User: What surface does this nanobody cover on its target, a DUF952 domain-containing protein from Streptomyces?

Target sequence: MLFHVVPLDDWLHAPDRPYAPRALAEEGFIPCTADEELALAVADAHFRDAVGPVMALMIDERRLDARVCWEPAPRIHGRVNRSAVAGMLEVRRDADGRAVEFALWS

Starting nanobody: QVQLQESGGGLVQAGGSLRLSCKASGILLSIYLTTWYRQAPGKERELVALINALGNIYTVDSVKGRFTISRDNVQNTVYLEMNNLKPEDTAVYYCNAFLLGTDENYWGQGTQVTVSS

Modelled complex:
Amino acid sequence: MLFHVVPLDDWLHAPDRPYAPRALAEEGFIPCTADEELALAVADAHFRDAVGPVMALMIDERRLDARVCWEPAPRIHGRVNRSAVAGMLEVRRDADGRAVEFALWS
Amino acid sequence: QVQLQESGGGLVQAGGSLRLSCKASGILLSIYLTTWYRQAPGKERELVALINALGNIYTVDSVKGRFTISRDNVQNTVYLEMNNLKPEDTAVYYCNAFLLGTDENYWGQGTQVTVSS
Repeated sequence: MLFHVVPLDDWLHAPDRPYAPRALAEEGFIPCTADEELALAVADAHFRDAVGPVMALMIDERRLDARVCWEPAPRIHGRVNRSAVAGMLEVRRDADGRAVEFALWS
Repeated sequence: QVQLQESGGGLVQAGGSLRLSCKASGILLSIYLTTWYRQAPGKERELVALINALGNIYTVDSVKGRFTISRDNVQNTVYLEMNNLKPEDTAVYYCNAFLLGTDENYWGQGTQVTVSS
């Protein structure tokens, strides 16, 4: 299971197309984490000022069309087919925007 | 055969209210992510509001406080209650149902909302 942190609005922007965040265009890959605790740390470090819900996508590598490389963290080298997202966790943020915990979202 | 049917659109004056319905057949909306999108002429389709299987709700900032999404599991229908309508809300409103972890992604045909000044 791979974890990718994204604002909900960005994931839902073009739902008929494979998911393609800015990082893919700018860096050539989609950064992921191998575990939930690291994903929460990413949310805390980089998503404090996000408007609207911030999600951790739970991506099933077995259903993913794009190639994954591990260097040393997992990186997706392509767009994410929507069927590869098996679930989502919501990042609960406090009043200062700090990522405190995950809640099951679906 | 899966169908989503939107209804409740129409012509309304600014400050008015409408209630959109998205009635499903062939699936149970209670296990889907149900989302309202809208598309104005010459603009990209945009997210408006959503409700997931757990009942979590999100409404985009531009309509927050004016639009309310809800689901009736008995009627298998998702609603969008739109209050204090503005001319910029004029669009075709689309219902979408998506089941995570699958290729199931269904759209209705849309319902026109026109808000006159």

Model: It covers a helix bearing Leu8, Asp9 and Leu12, the following loop at Pro15 and Asp16, and the terminal strand around Trp105. Its CDR3 also reaches target Arg63 and the stretch from Arg82 to Met88. Numbering is sequential along each chain, not by an antibody scheme. All structures are modelled, and every binding verdict is a prediction from a computed interface score, not a measurement.

User: The starting design is our reference. What do L50E and N52V do in CDR2?

Model: They are predicted to weaken binding greatly, leaving no reliable pose. In the reference, binder Leu50 and Asn52 both lie against target Trp105, and Asn52 hydrogen-bonds to its backbone. Glutamate brings charge to a greasy patch and valine cannot make that side-chain bond, so either could be responsible.

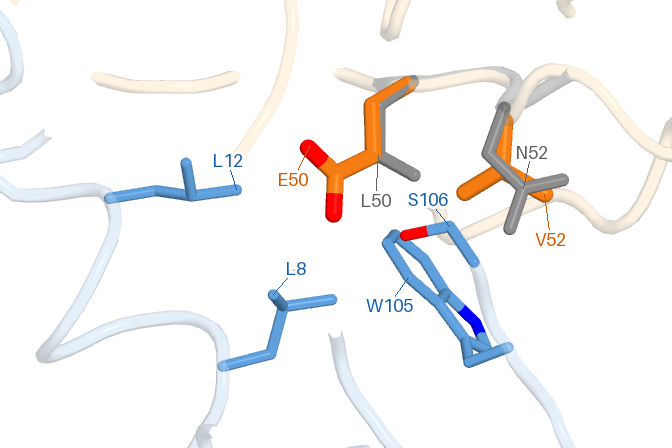
L50E and N52V laid onto the earlier pose near target Leu8, Leu12, Trp105 and Ser106, with old side chains gray, new ones orange and target residues blue. The close-ups each come from a single predicted structure, whose polar contacts are dashed; the text counts only contacts that most of the models share.

User: How about N56I in CDR2 with F98M in CDR3?

Model: Computed binding goes up, and this becomes the reference. Ile56 keeps asparagine's contact with target Trp105, offering the ring a fully nonpolar partner. Phe98 lay against target Arg82, whereas the flexible Met98 settles on Pro15. Binder Leu33 also picks up target Leu12, though binder Leu54 loses Trp105. Better hydrophobic matching is plausible, but neither replacement can take sole credit.

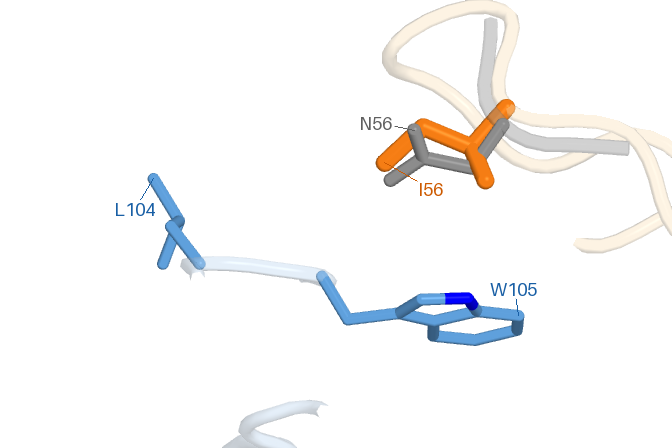
N56I beside target Leu104 and Trp105.

User: What does T34V do in CDR1?

Model: It is predicted to be neutral. Neither threonine nor the similarly shaped valine holds a lasting contact with the target, so the lost hydroxyl probably has little bearing on the interface.

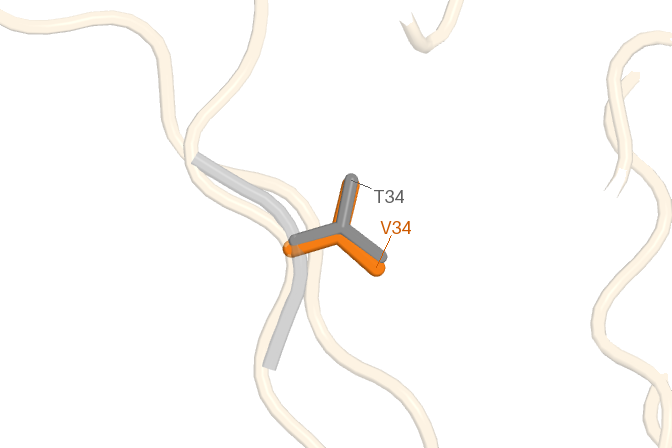
T34V, with no target residue close enough to be drawn.

User: And M98Q in CDR3?

Model: Computed binding stays about level. Methionine rests on target Pro15, while the more polar glutamine only grazes Leu12, Pro15 and Arg82. Binder Leu100 gains contact with target Val85 and Ser106, which may compensate. The reference keeps Met98.

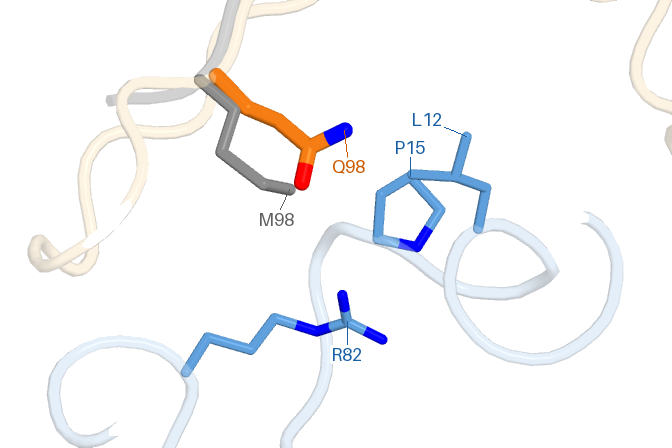
M98Q among target Leu12, Pro15 and Arg82.

User: What comes of Y58R in CDR2?

Model: The two designs are comparable by the score. Tyrosine spans target Leu8, Asp9, Gly52 and Pro53 and hydrogen-bonds to Asp9. Arginine keeps Pro53 and forms a salt bridge with Asp9, apparently trading broad ring contact for charge pairing at no net gain.

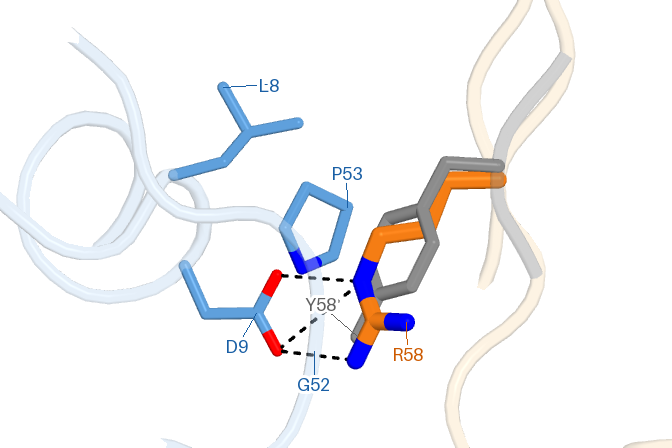
Y58R with target Leu8, Asp9, Gly52 and Pro53.

User: How does L33I fare in CDR1?

Model: It is predicted to leave binding essentially unchanged. Leucine bridges target Leu12 and Trp105, while isoleucine, which branches nearer the backbone, reaches only Trp105. That nonpolar contact seems sufficient.

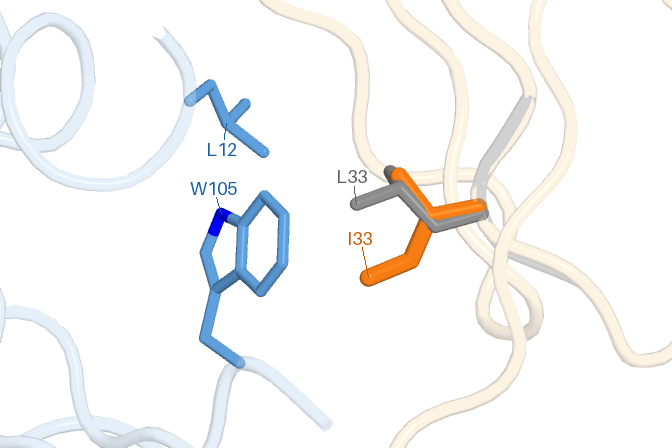
L33I near target Leu12 and Trp105.

User: What about L33G together with N52M?

Model: The pair is inferior by the score. Glycine has no side chain to cover target Leu12 and Trp105. Met52 lies against target Trp105 and Ser106 but gives up asparagine's hydrogen bond to the Trp105 backbone, and binder Leu50 and Leu54 lose target Leu8 and Leu104, respectively. The vacated space, the missing bond or both may account for the decline.

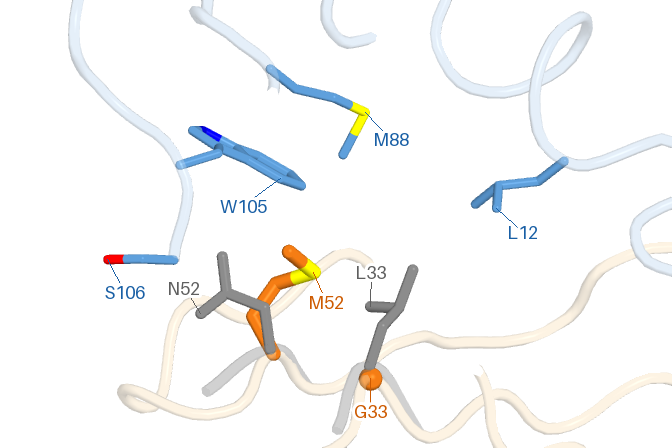
L33G and N52M with target Leu12, Met88, Trp105 and Ser106.

User: What happens with L50D in CDR2 and L100I in CDR3?

Model: Computed binding goes down sharply, and the model finds no dependable arrangement. In the reference, binder Leu50 sits against target Leu8 and Trp105, and binder Leu100 against target Met88. Burying aspartate's charge looks costlier than reshaping a hydrophobic side chain, although this round cannot separate the two.

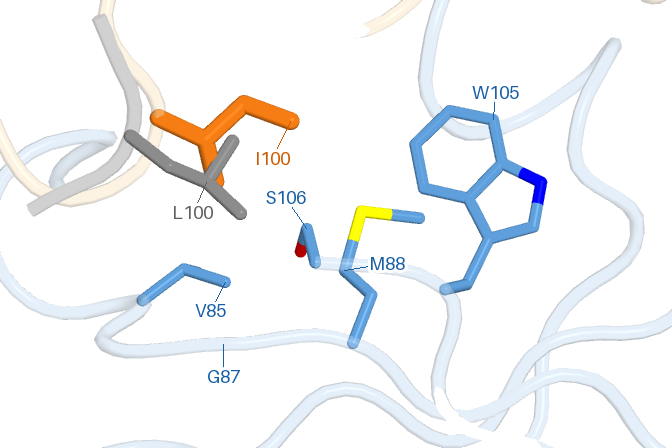
L100I laid onto the earlier pose near target Val85, Gly87, Met88, Trp105 and Ser106.

User: What is the effect of G101N in CDR3?

Model: Predicted binding barely moves. Glycine's backbone hydrogen-bonds to target Arg63 and the Val85 backbone. Asparagine preserves both, adds a side-chain bond to Arg63 and touches Ala86. There seems to be room for a side chain, but little reward for this one.

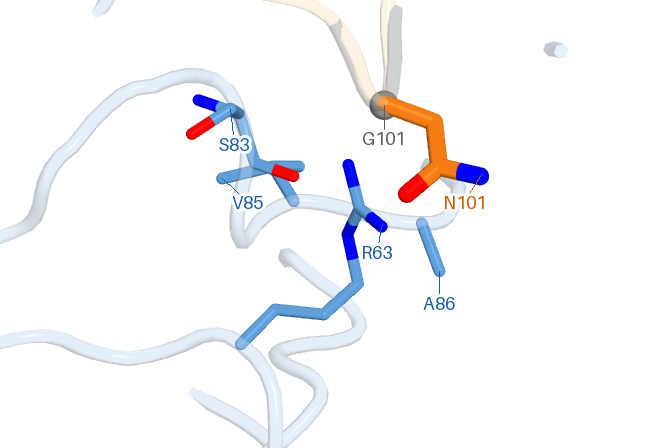
G101N with target Arg63, Ser83, Val85 and Ala86.

User: And D103N with N105M, further along CDR3?

Model: Together they are predicted to be neutral. Binder Asp103 hydrogen-bonds to target Ser83, whereas the uncharged Asn103 merely brushes Arg82 and Ser83. Binder Asn105 bonds to the backbone of target Pro15, and methionine instead leans on Pro15 and Asp16. Either those bonds matter little or the new packing offsets their loss.

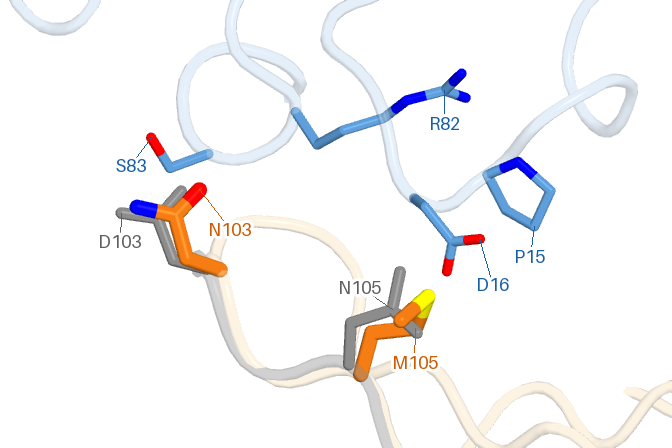
D103N and N105M near target Pro15, Asp16, Arg82 and Ser83.

User: How do L50Y and D103V compare with the reference?

Model: They are far inferior by the score, with no trustworthy pose to inspect. Tyrosine may be too bulky for binder Leu50's place against target Leu8 and Trp105, and valine cannot reproduce Asp103's bond to target Ser83. The previous round tolerates losing that bond, which points toward Tyr50 without proving it.

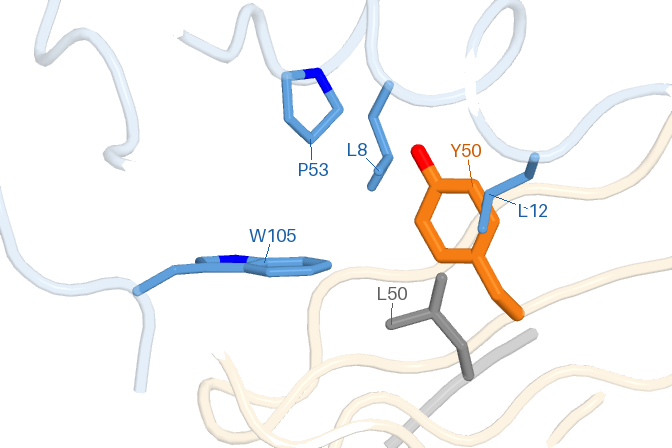
L50Y near target Leu8, Leu12, Pro53 and Trp105.

User: What does N105V do in CDR3?

Model: Computed binding holds steady. Valine exchanges asparagine's hydrogen bond to the backbone of target Pro15 for packing against Pro15 and Asp16. As with methionine, nonpolar contact appears an adequate substitute.

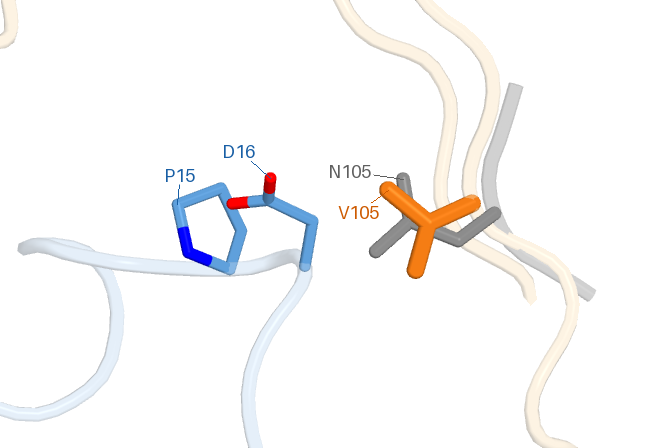
N105V beside target Pro15 and Asp16.

User: What about L100P and G101R in the same loop?

Model: The combination is roughly equal by the score. Proline loses leucine's contact with target Met88. Arg101 keeps the backbone bond to target Arg63 and touches Ala86, but drops the Val85 bond and puts positive charge near Arg63. Binder Asp103 gains bonds to the backbone of target Arg82 and Ser83, perhaps balancing these costs.

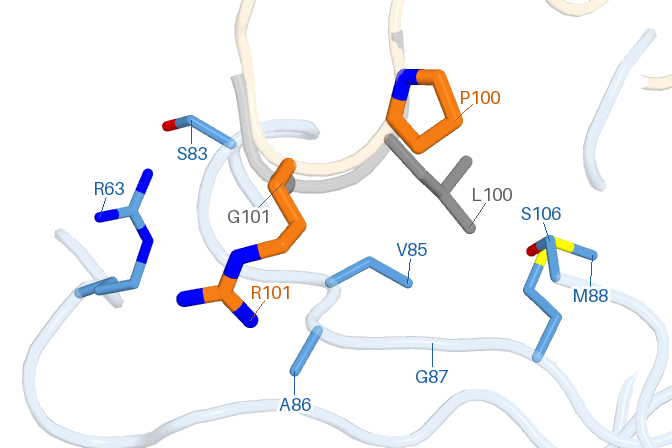
L100P and G101R with target Arg63, Ser83, Val85 through Met88, and Ser106.

User: And L100N?

Model: It is predicted to make little difference to binding. Leucine's nonpolar contact with target Met88 gives way to a hydrogen bond from asparagine to target Ser106, so this site apparently accommodates a polar group too.

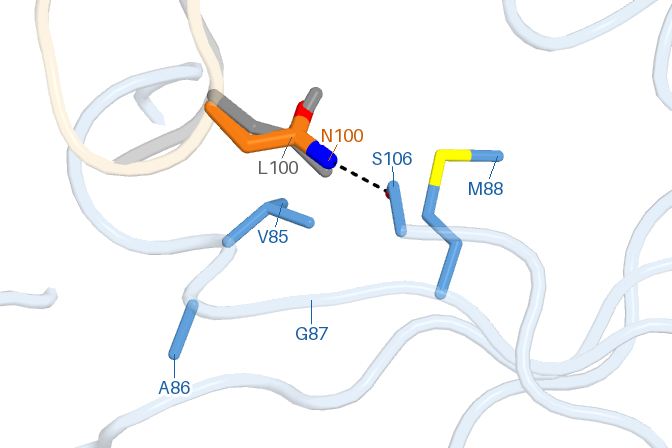
L100N near target Val85 through Met88 and Ser106.

User: How does L50V turn out in CDR2?

Model: It is predicted to be neutral. Leucine touches target Leu8 and Trp105, while the shorter valine meets Leu12, which binder Leu33 releases. Valine is still compact and hydrophobic, unlike the glutamate, aspartate and tyrosine in the earlier pairs, which may explain why it is tolerated.

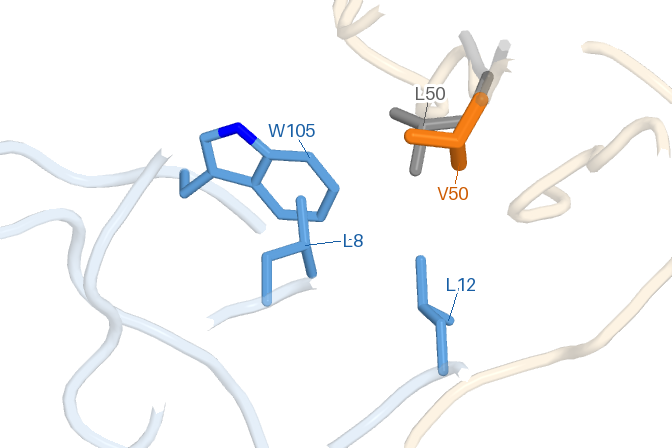
L50V among target Leu8, Leu12 and Trp105.

User: What does L100I do by itself?

Model: It is predicted to strengthen binding, and the variant becomes the reference. The side chain's contact moves from target Met88 to Ser106. Binder Met98 gains target Leu12, while binder Asp103 and Trp107 gain hydrogen bonds to the target's Ser83 backbone and Asp16, respectively. Isoleucine's branching may seat CDR3 better, but similar bonds appear in neutral variants, so the contacts explain only so much. The result also implicates L50D in the earlier pairing with L100I.

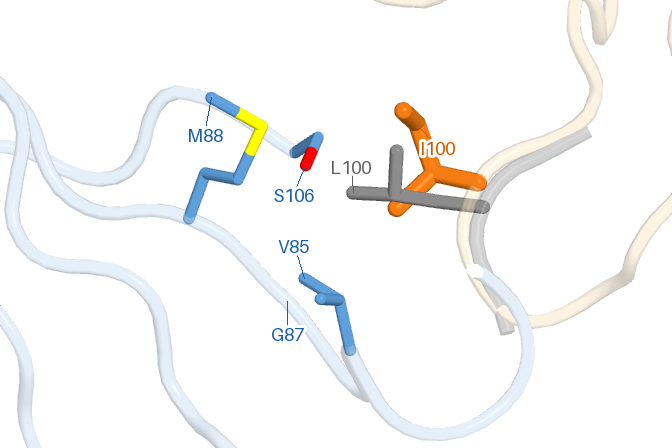
L100I with target Val85, Gly87, Met88 and Ser106.

User: What comes of N105L in CDR3?

Model: Computed binding stays much the same. Asparagine bonds to the backbone of target Pro15 and touches Asp16, while leucine lies against both without the bond. Like methionine and valine, it seems to make an even trade.

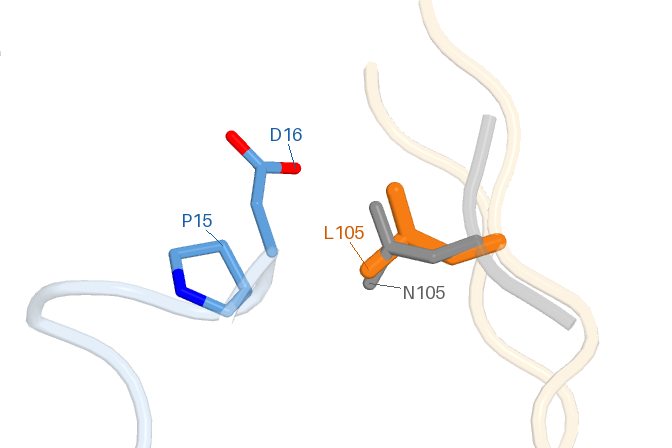
N105L beside target Pro15 and Asp16.

User: And T35V in CDR1 with N96G in CDR3?

Model: They are predicted to be deleterious. Binder Thr35 and Asn96 only skim target Leu12 and Pro15, respectively, and neither replacement keeps a stable contact. Binder Leu33 also loses target Leu12, and binder Trp107 loses its bond and packing with target Asp16. The original residues may support their neighbours, or glycine may loosen the base of CDR3, but the two effects cannot be separated.

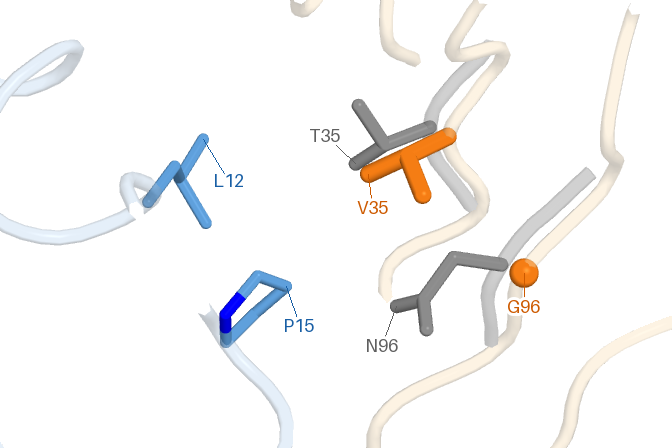
T35V and N96G near target Leu12 and Pro15.

User: Which design is best overall?

Model: The one carrying N56I, F98M and L100I. It is far superior to the starting design by the score, and its interface is modelled with confidence.

Final nanobody: QVQLQESGGGLVQAGGSLRLSCKASGILLSIYLTTWYRQAPGKERELVALINALGIIYTVDSVKGRFTISRDNVQNTVYLEMNNLKPEDTAVYYCNAMLIGTDENYWGQGTQVTVSS

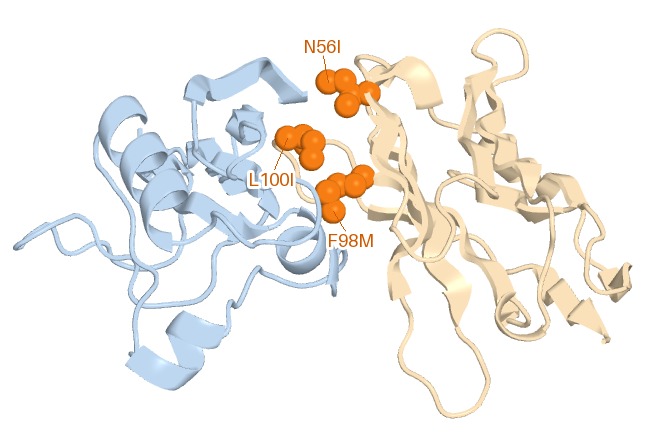
The whole final complex, with the target pale blue, the binder pale orange and side chains that differ from the start as orange spheres.

User: What does this target want from a binder?

Model: The predictions favor nonpolar cover over target Leu8, Leu12 and Trp105, supplied by binder Leu33, Leu50, Leu54 and Ile56. Position 50 suits a compact aliphatic side chain, and position 33 accepts leucine or isoleucine. Binder Asn52 adds a hydrogen bond to the target's Trp105 backbone, and position 58 can meet target Asp9 with tyrosine or arginine.

In the framework, binder Tyr37 and Leu47 hold target Leu12, and binder Trp107 holds Pro15 and Asp16, though none of the three is varied. In CDR3, the favored design places Met98 against target Leu12 and Pro15, and Ile100 against target Ser106. Binder positions 101 and 105 accept varied side chains without predicted gain.

The predictions argue against acidic or bulky aromatic residues at binder position 50, against combining glycine at 33 with methionine at 52, and against replacing Thr35 and Asn96 together with valine and glycine. All these cautions come from paired replacements, so the blame on any single residue remains an inference.